Client: The target is a bacterial histidine kinase protein, possibly just one domain of it.

Target sequence: MKTILIVDDNPDNRYLITYILKNNAFLTIEAVNGTQAVNKALDEQPDLILMDIQLPDMSGLEATQQIKQSTPHRHIPVVALTSYALDGDKDKALKAGCSGYIEKPINPDTIIDQIHQALASC

Starting minibinder, 92 residues: SAVRRQIRRDFAARRGILERTLGELRREGDMDELIRTTREIMEALESAEARFERGEVSLAEARKMLVTLVWRLLQLLSAVDRERRRQRARRQ

The two are predicted to dock like this:
């Protein structure tokens, strides 16, 4: 079973995503800020990270950069989550090392296919 | 049980969010459709919570109902945020 690290400070987003993933044969771990995300990515080595861009202590893109700078963990695909599809957000996510980009609110009908696509690209 | 108590807390948390949202929208004005949508979600949540408390649904069924309500809540909050941005832009 693949393990997904869910990084989002909104408990409703984490509740929704966790329920969907667990019902689709994924294991989940959670982080509520960028510091936790970096530490758990390094310590628990998830197969994929869902990374909210807006976190309370740092940008999710900054957290992604820190994870990607660690040699053993730089291969973990990171999919950015954003509340707003602003100009350049996709380009910024790609430059930070993200493998994909998803607009919130998370769509229960598409999220699993988006995760499988990101896992397959590695 | 611990699971039943957690589901009860999960219902209460979302009821709190909806109540606060409704109060804010009523004070802001020109939010009639969002107010209606908020009330519809509140009614659905209250109905689901009542069925859960009466034992009419399993814990798994209650969780599924709650997830659907959380999805609707997240869509509502996104729509509220978009409308607030639209109104600020028109005033500037």

Where does this binder sit?

Consultant: On a target helix bearing Asp12, Asn13, Tyr15, Leu16 and Tyr19, and on nearby loops at Tyr84 and Pro105 to Pro108. The binder's third helix supplies most contacts, with help from its first. The structures and effects on binding are all computed, so treat them as plausible estimates rather than measurements.

Client: Binder Leu74, in the third helix, rests against the target's Asp12, Asn13 and Leu16. What does L74K do?

Consultant: The modelled interaction gets much weaker, and the mutant has no reliable placement on the target. Lysine probably puts a charge where a nonpolar side chain needs to cover target Leu16.

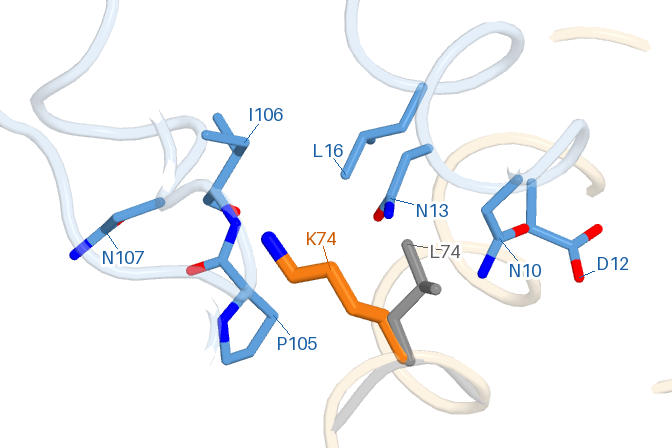
L74K overlaid on the earlier pose, with the old side chain gray, the new one orange, and target Asn10, Asp12, Asn13, Leu16 and Pro105 to Asn107 blue. In every panel, a dashed line is a polar contact in that particular model; the text counts only contacts that most of the models share.

Client: Its neighbour Leu73 only grazes target Asp12. What about L73K?

Consultant: Predicted binding is about the same, so the start remains the working design. Lys73 forms a salt bridge with target Asp12, which may just repay the loss of leucine's nonpolar bulk.

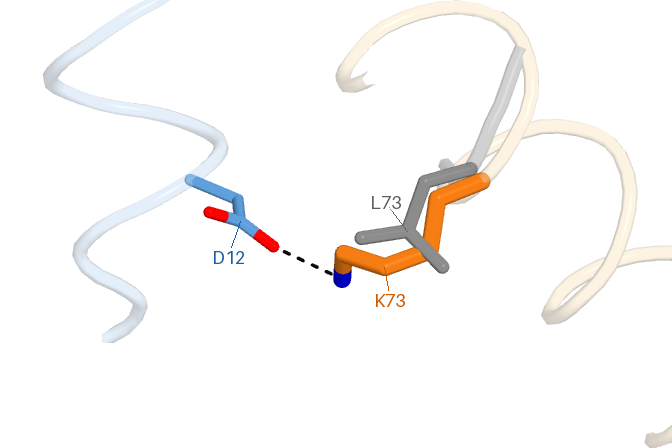
L73K beside target Asp12.

Client: Binder Val70 lies against the target's Asp12 and Tyr15. How does V70H fare?

Consultant: It is expected to be a weaker binder. The pose shifts, and His70 meets the target's Leu16, Tyr19 and Ile20, hydrogen bonding to the Leu16 backbone. Binder Ala13 and Ile17 gain contacts, but Arg14 loses its salt bridge to target Asp12, and Leu66 and Val67 leave target Tyr15. Accommodating the larger, polar ring seems to cost more than it returns.

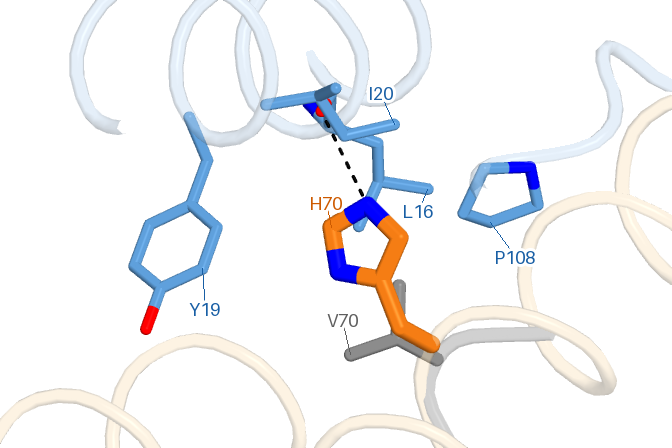
V70H, with the old binder overlaid on the new pose, near target Leu16, Tyr19, Ile20 and Pro108.

Client: Back at binder Leu73, with its light touch on target Asp12, what happens with L73V?

Consultant: The modelled interaction gets weaker. Val73 makes no lasting contact, and although binder Arg63 reaches target Tyr19, packing is lost at the target's Tyr15 and Tyr84. Since lysine is tolerated here, valine's shorter reach or poorer fit in a helix may be responsible.

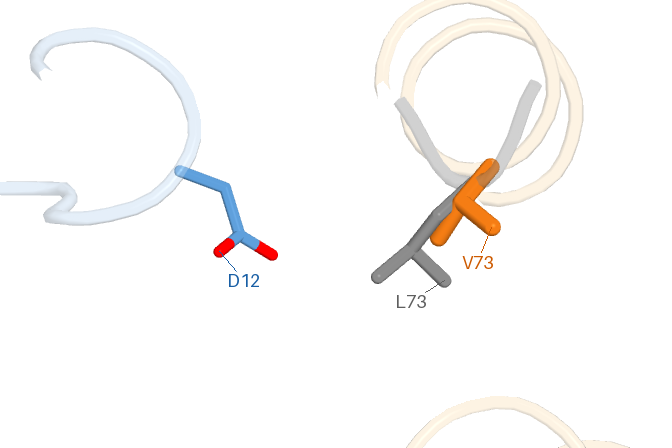
L73V beside target Asp12.

Client: And R63Y? Binder Arg63, early in the third helix, brushes the target's Tyr15 and Tyr19.

Consultant: The modelled interaction is essentially unchanged, and the substitution is not kept. Tyr63 only skims target Tyr15, while binder Leu66 and Asp81 lose some packing. The position may be too peripheral for a ring to help.

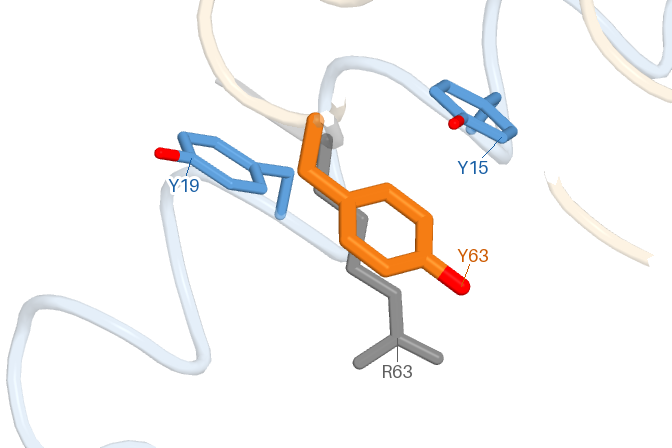
R63Y with target Tyr15 and Tyr19.

Client: What if L74T replaces the leucine lying over the target's Asp12, Asn13 and Leu16?

Consultant: A weaker binder is expected. Of those partners, Thr74 keeps only Asp12, though binder Gln75 picks up target Pro105. Threonine is probably too short and polar to cover the patch.

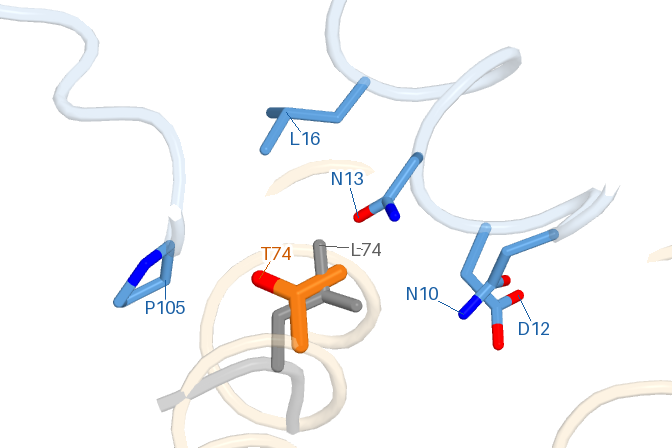
L74T among target Asn10, Asp12, Asn13, Leu16 and Pro105.

Client: Binder Thr68, in the third helix, has no consistent contact with the target. What comes of T68R?

Consultant: The modelled interaction gets stronger, and this mutant becomes the working design. Arg68 forms a salt bridge with target Asp109. Binder Gln75 also gains target Pro105, while Asp81 loses its packing against target Tyr84. The likely benefit is a long, positive side chain reaching an acid that threonine cannot.

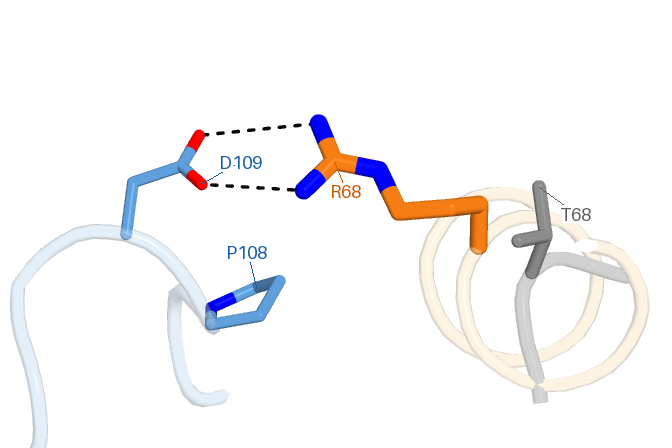
T68R with target Pro108 and Asp109.

Client: Binder Leu66 leans on target Tyr15. How does L66M compare?

Consultant: This mutant is expected to be a weaker binder. Met66 still meets that tyrosine, but binder Val67 loses it, and Trp71 comes away from target Leu16. Leucine's particular shape may help seat its neighbours.

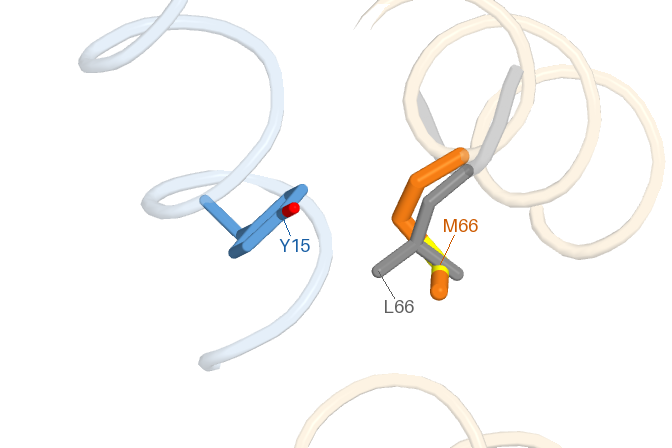
L66M against target Tyr15.

Client: What about R63M+R82N? Binder Arg63 now just grazes target Tyr19, and Arg82, further along the helix, has no regular partner.

Consultant: Together they make the modelled interaction weaker. Met63 settles against target Tyr19, Asn82 stays unengaged, and binder Val67 loses target Tyr15. Removing two positive charges may be unfavourable against this acidic target, but neither substitution can be blamed separately.

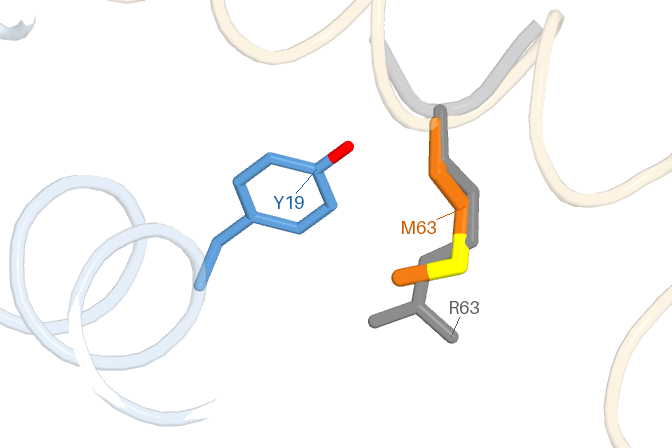
R63M beside target Tyr19.

Client: In the binder's first helix, Ala13 makes no lasting target contact. What does A13R bring?

Consultant: It is expected to be a stronger binder, so A13R joins T68R in the working design. Arg13 lies against target Pro11 and forms a salt bridge with Asp12. Reaching another acid plausibly outweighs the hydrogen bond lost between binder Asp10 and target Tyr15.

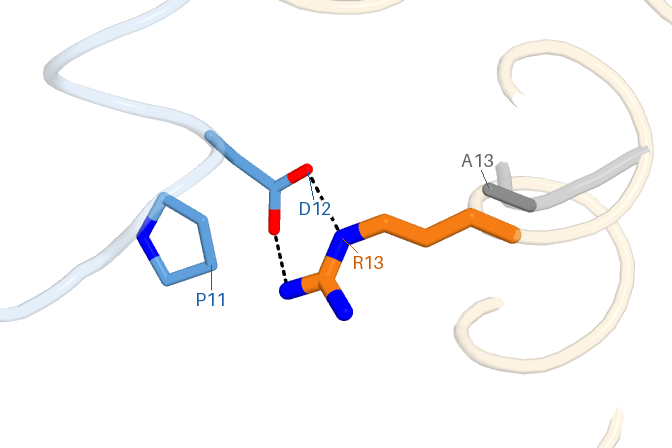
A13R with target Pro11 and Asp12.

Client: Binder Ser78, in the third helix, lightly touches target Pro105. And S78G?

Consultant: The modelled interaction holds about level, and serine stays. Gly78 has no persistent contact, which suggests that the light touch contributes little in this pose.

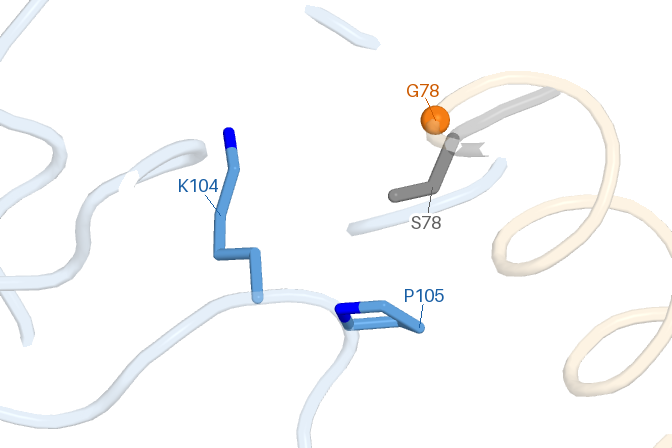
S78G near target Lys104 and Pro105.

Client: How about L66F, at the leucine resting on target Tyr15?

Consultant: Here the modelled interaction gets much weaker. Phe66 keeps contact with the tyrosine, but binder Asp10 no longer packs against it. As with methionine, a differently shaped side chain seems to disturb nearby packing, so being nonpolar is not enough.

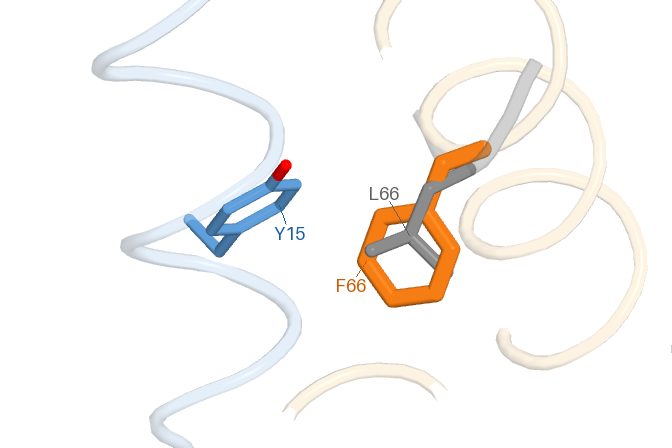
L66F against target Tyr15.

Client: Binder Asp10 meets that same target Tyr15 from the first helix. What does D10F do?

Consultant: A much weaker binder is expected. Phe10 still touches the tyrosine, but binder Arg13 loses its salt bridge to target Asp12, and Leu74 loses target Leu16. The bulky ring may keep the two helices from seating properly.

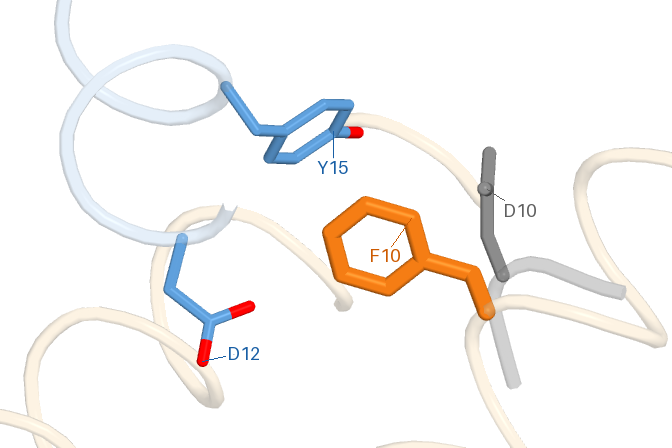
D10F with target Asp12 and Tyr15.

Client: Take A60E+V67L. In the binder's third helix, Ala60 has no stable partner, while Val67 contacts the target's Tyr15 and Tyr19.

Consultant: The modelled interaction becomes far weaker. Glu60 hydrogen bonds to target Tyr19, which binder Arg63 also reaches, and Leu67 leaves target Tyr15 to lie against Leu16, Tyr19 and Ile20. These contacts don't explain the drop, and the two substitutions' effects can't be separated.

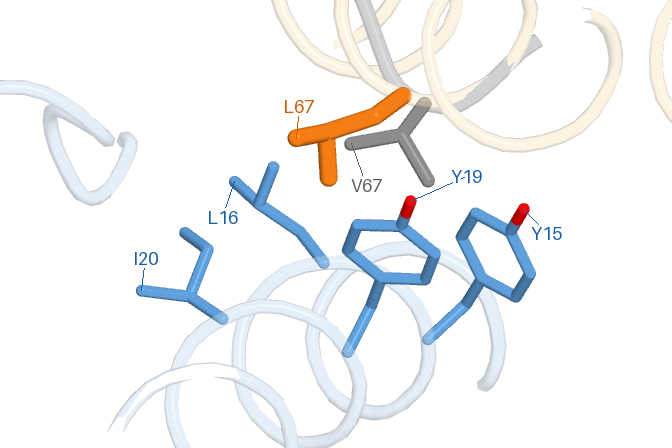
V67L among target Tyr15, Leu16, Tyr19 and Ile20.

Client: What of W71Y+D81W? Binder Trp71 touches the target's Leu16, Asn107 and Pro108 and hydrogen bonds to its Ile106 backbone. Binder Asp81 hydrogen bonds to target Tyr84.

Consultant: The modelled interaction gets stronger, and both enter the working design. Tyr71 lies along target Ile106 to Pro108, and Trp81 covers target Ser83 and Tyr84. The pose shifts: binder Asp10 now hydrogen bonds to target Tyr15 and rests on Tyr19, binder Arg13 moves from target Pro11 to Tyr15, and binder Arg14 loses its salt bridge to target Asp12. An aromatic ring on each loop may seat the helix better, though the credit belongs to the pair.

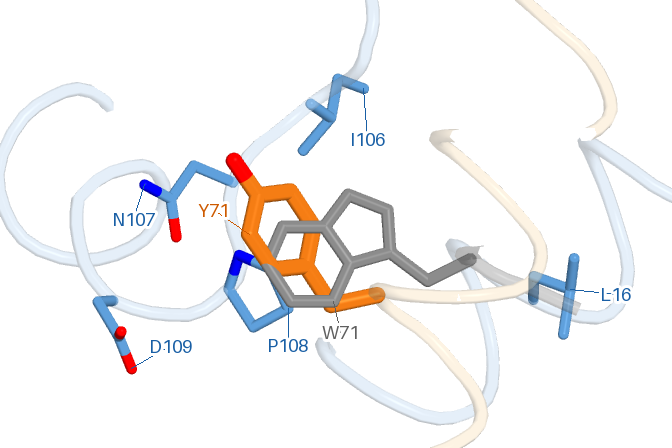
W71Y with target Leu16 and Ile106 to Asp109.

Client: Binder Arg14 now lies against target Tyr15 and hydrogen bonds to it. What follows from R14E?

Consultant: It is expected to be a far weaker binder. Glu14 keeps both kinds of contact, and binder Arg13 gains a hydrogen bond to the target's Pro11 backbone, but binder Asp10 loses its bond to target Tyr15. The new negative charge may be repelled by binder Asp10 and by the acidic target.

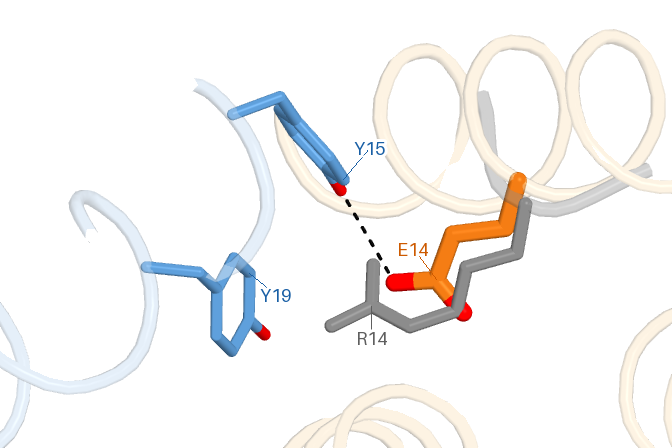
R14E with target Tyr15 and Tyr19.

Client: And V70M+S78A? Binder Val70 now sits on the target's Leu16, Tyr19 and Ile20, and Ser78 on its Pro105.

Consultant: That pair makes the modelled interaction much weaker. Ala78 keeps its contact, but Met70 and binder Ile17 both lose target Leu16, and binder Leu66 loses target Tyr19. Methionine may be too long for the site, in keeping with the histidine result, although this mutant doesn't isolate it.

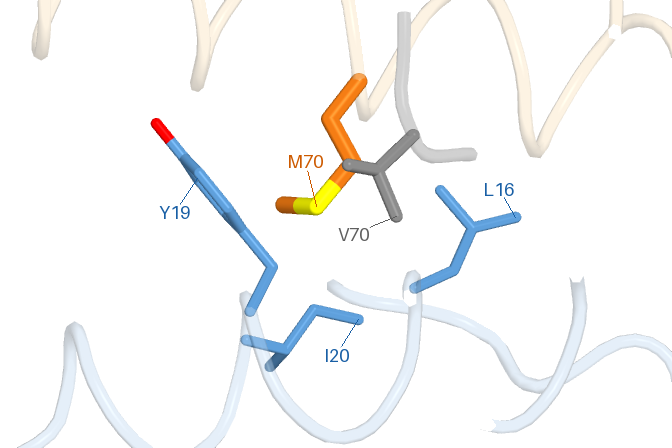
V70M against target Leu16, Tyr19 and Ile20.

Client: In this pose binder Leu74 rests on target Leu16. How does L74V fare?

Consultant: A much weaker binder is expected, and no dependable pose emerges. Valine is nonpolar but shorter. Taken with lysine and threonine, it suggests that this position needs both leucine's reach and its nonpolar character.

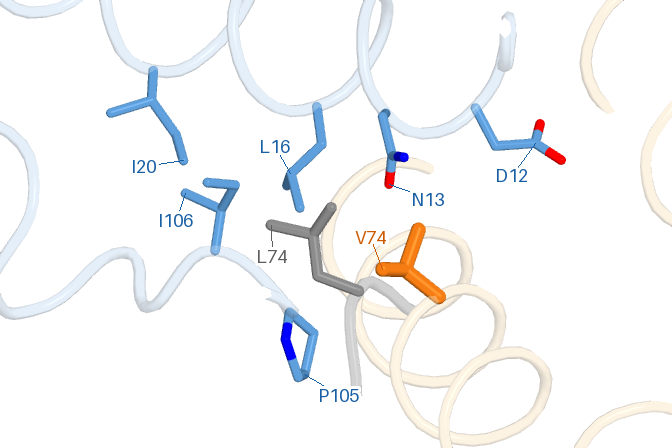
L74V among target Asp12, Asn13, Leu16, Ile20, Pro105 and Ile106.

Client: Which design comes out best overall?

Consultant: The one carrying A13R+T68R+W71Y+D81W. It is expected to be a much stronger binder than the start, and its interface is predicted with confidence.

Its sequence: SAVRRQIRRDFARRRGILERTLGELRREGDMDELIRTTREIMEALESAEARFERGEVSLAEARKMLVRLVYRLLQLLSAVWRERRRQRARRQ

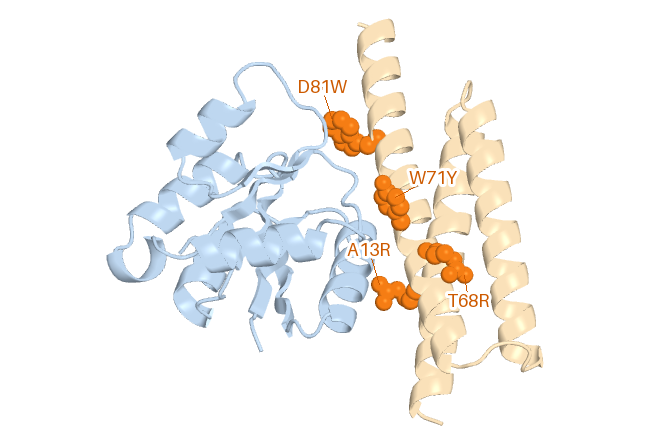
The whole final complex, with the target pale blue, the binder pale orange, and side chains that differ from the start as orange spheres.

Client: So what does this target want from a binder?

Consultant: The predictions favor a closely fitted nonpolar centre over the target's Leu16, Tyr19 and Ile20, made by binder Leu66, Val70 and Leu74. Beside it, they favor the aromatic pair of binder Tyr71 and Trp81, lying on the target's Ile106 to Pro108 loop and its Ser83 and Tyr84. In the binder's first helix, Asp10 and Arg14 supply hydrogen bonds to target Tyr15.

At the rim, they favor arginine at binder positions 13 and 68. Each arrives with a salt bridge, though neither bridge persists in the final pose, where binder Arg20 and Arg82 pair with target Asp12 and Glu103 respectively.

They argue against shortening or charging binder Leu74, reshaping Leu66, enlarging Val70, putting valine at 73 or a bulky ring at 10, and reversing the charge at 14. Judge each substitution by its neighbours too, since several mutants keep or add a local contact while the modelled interaction as a whole gets weaker.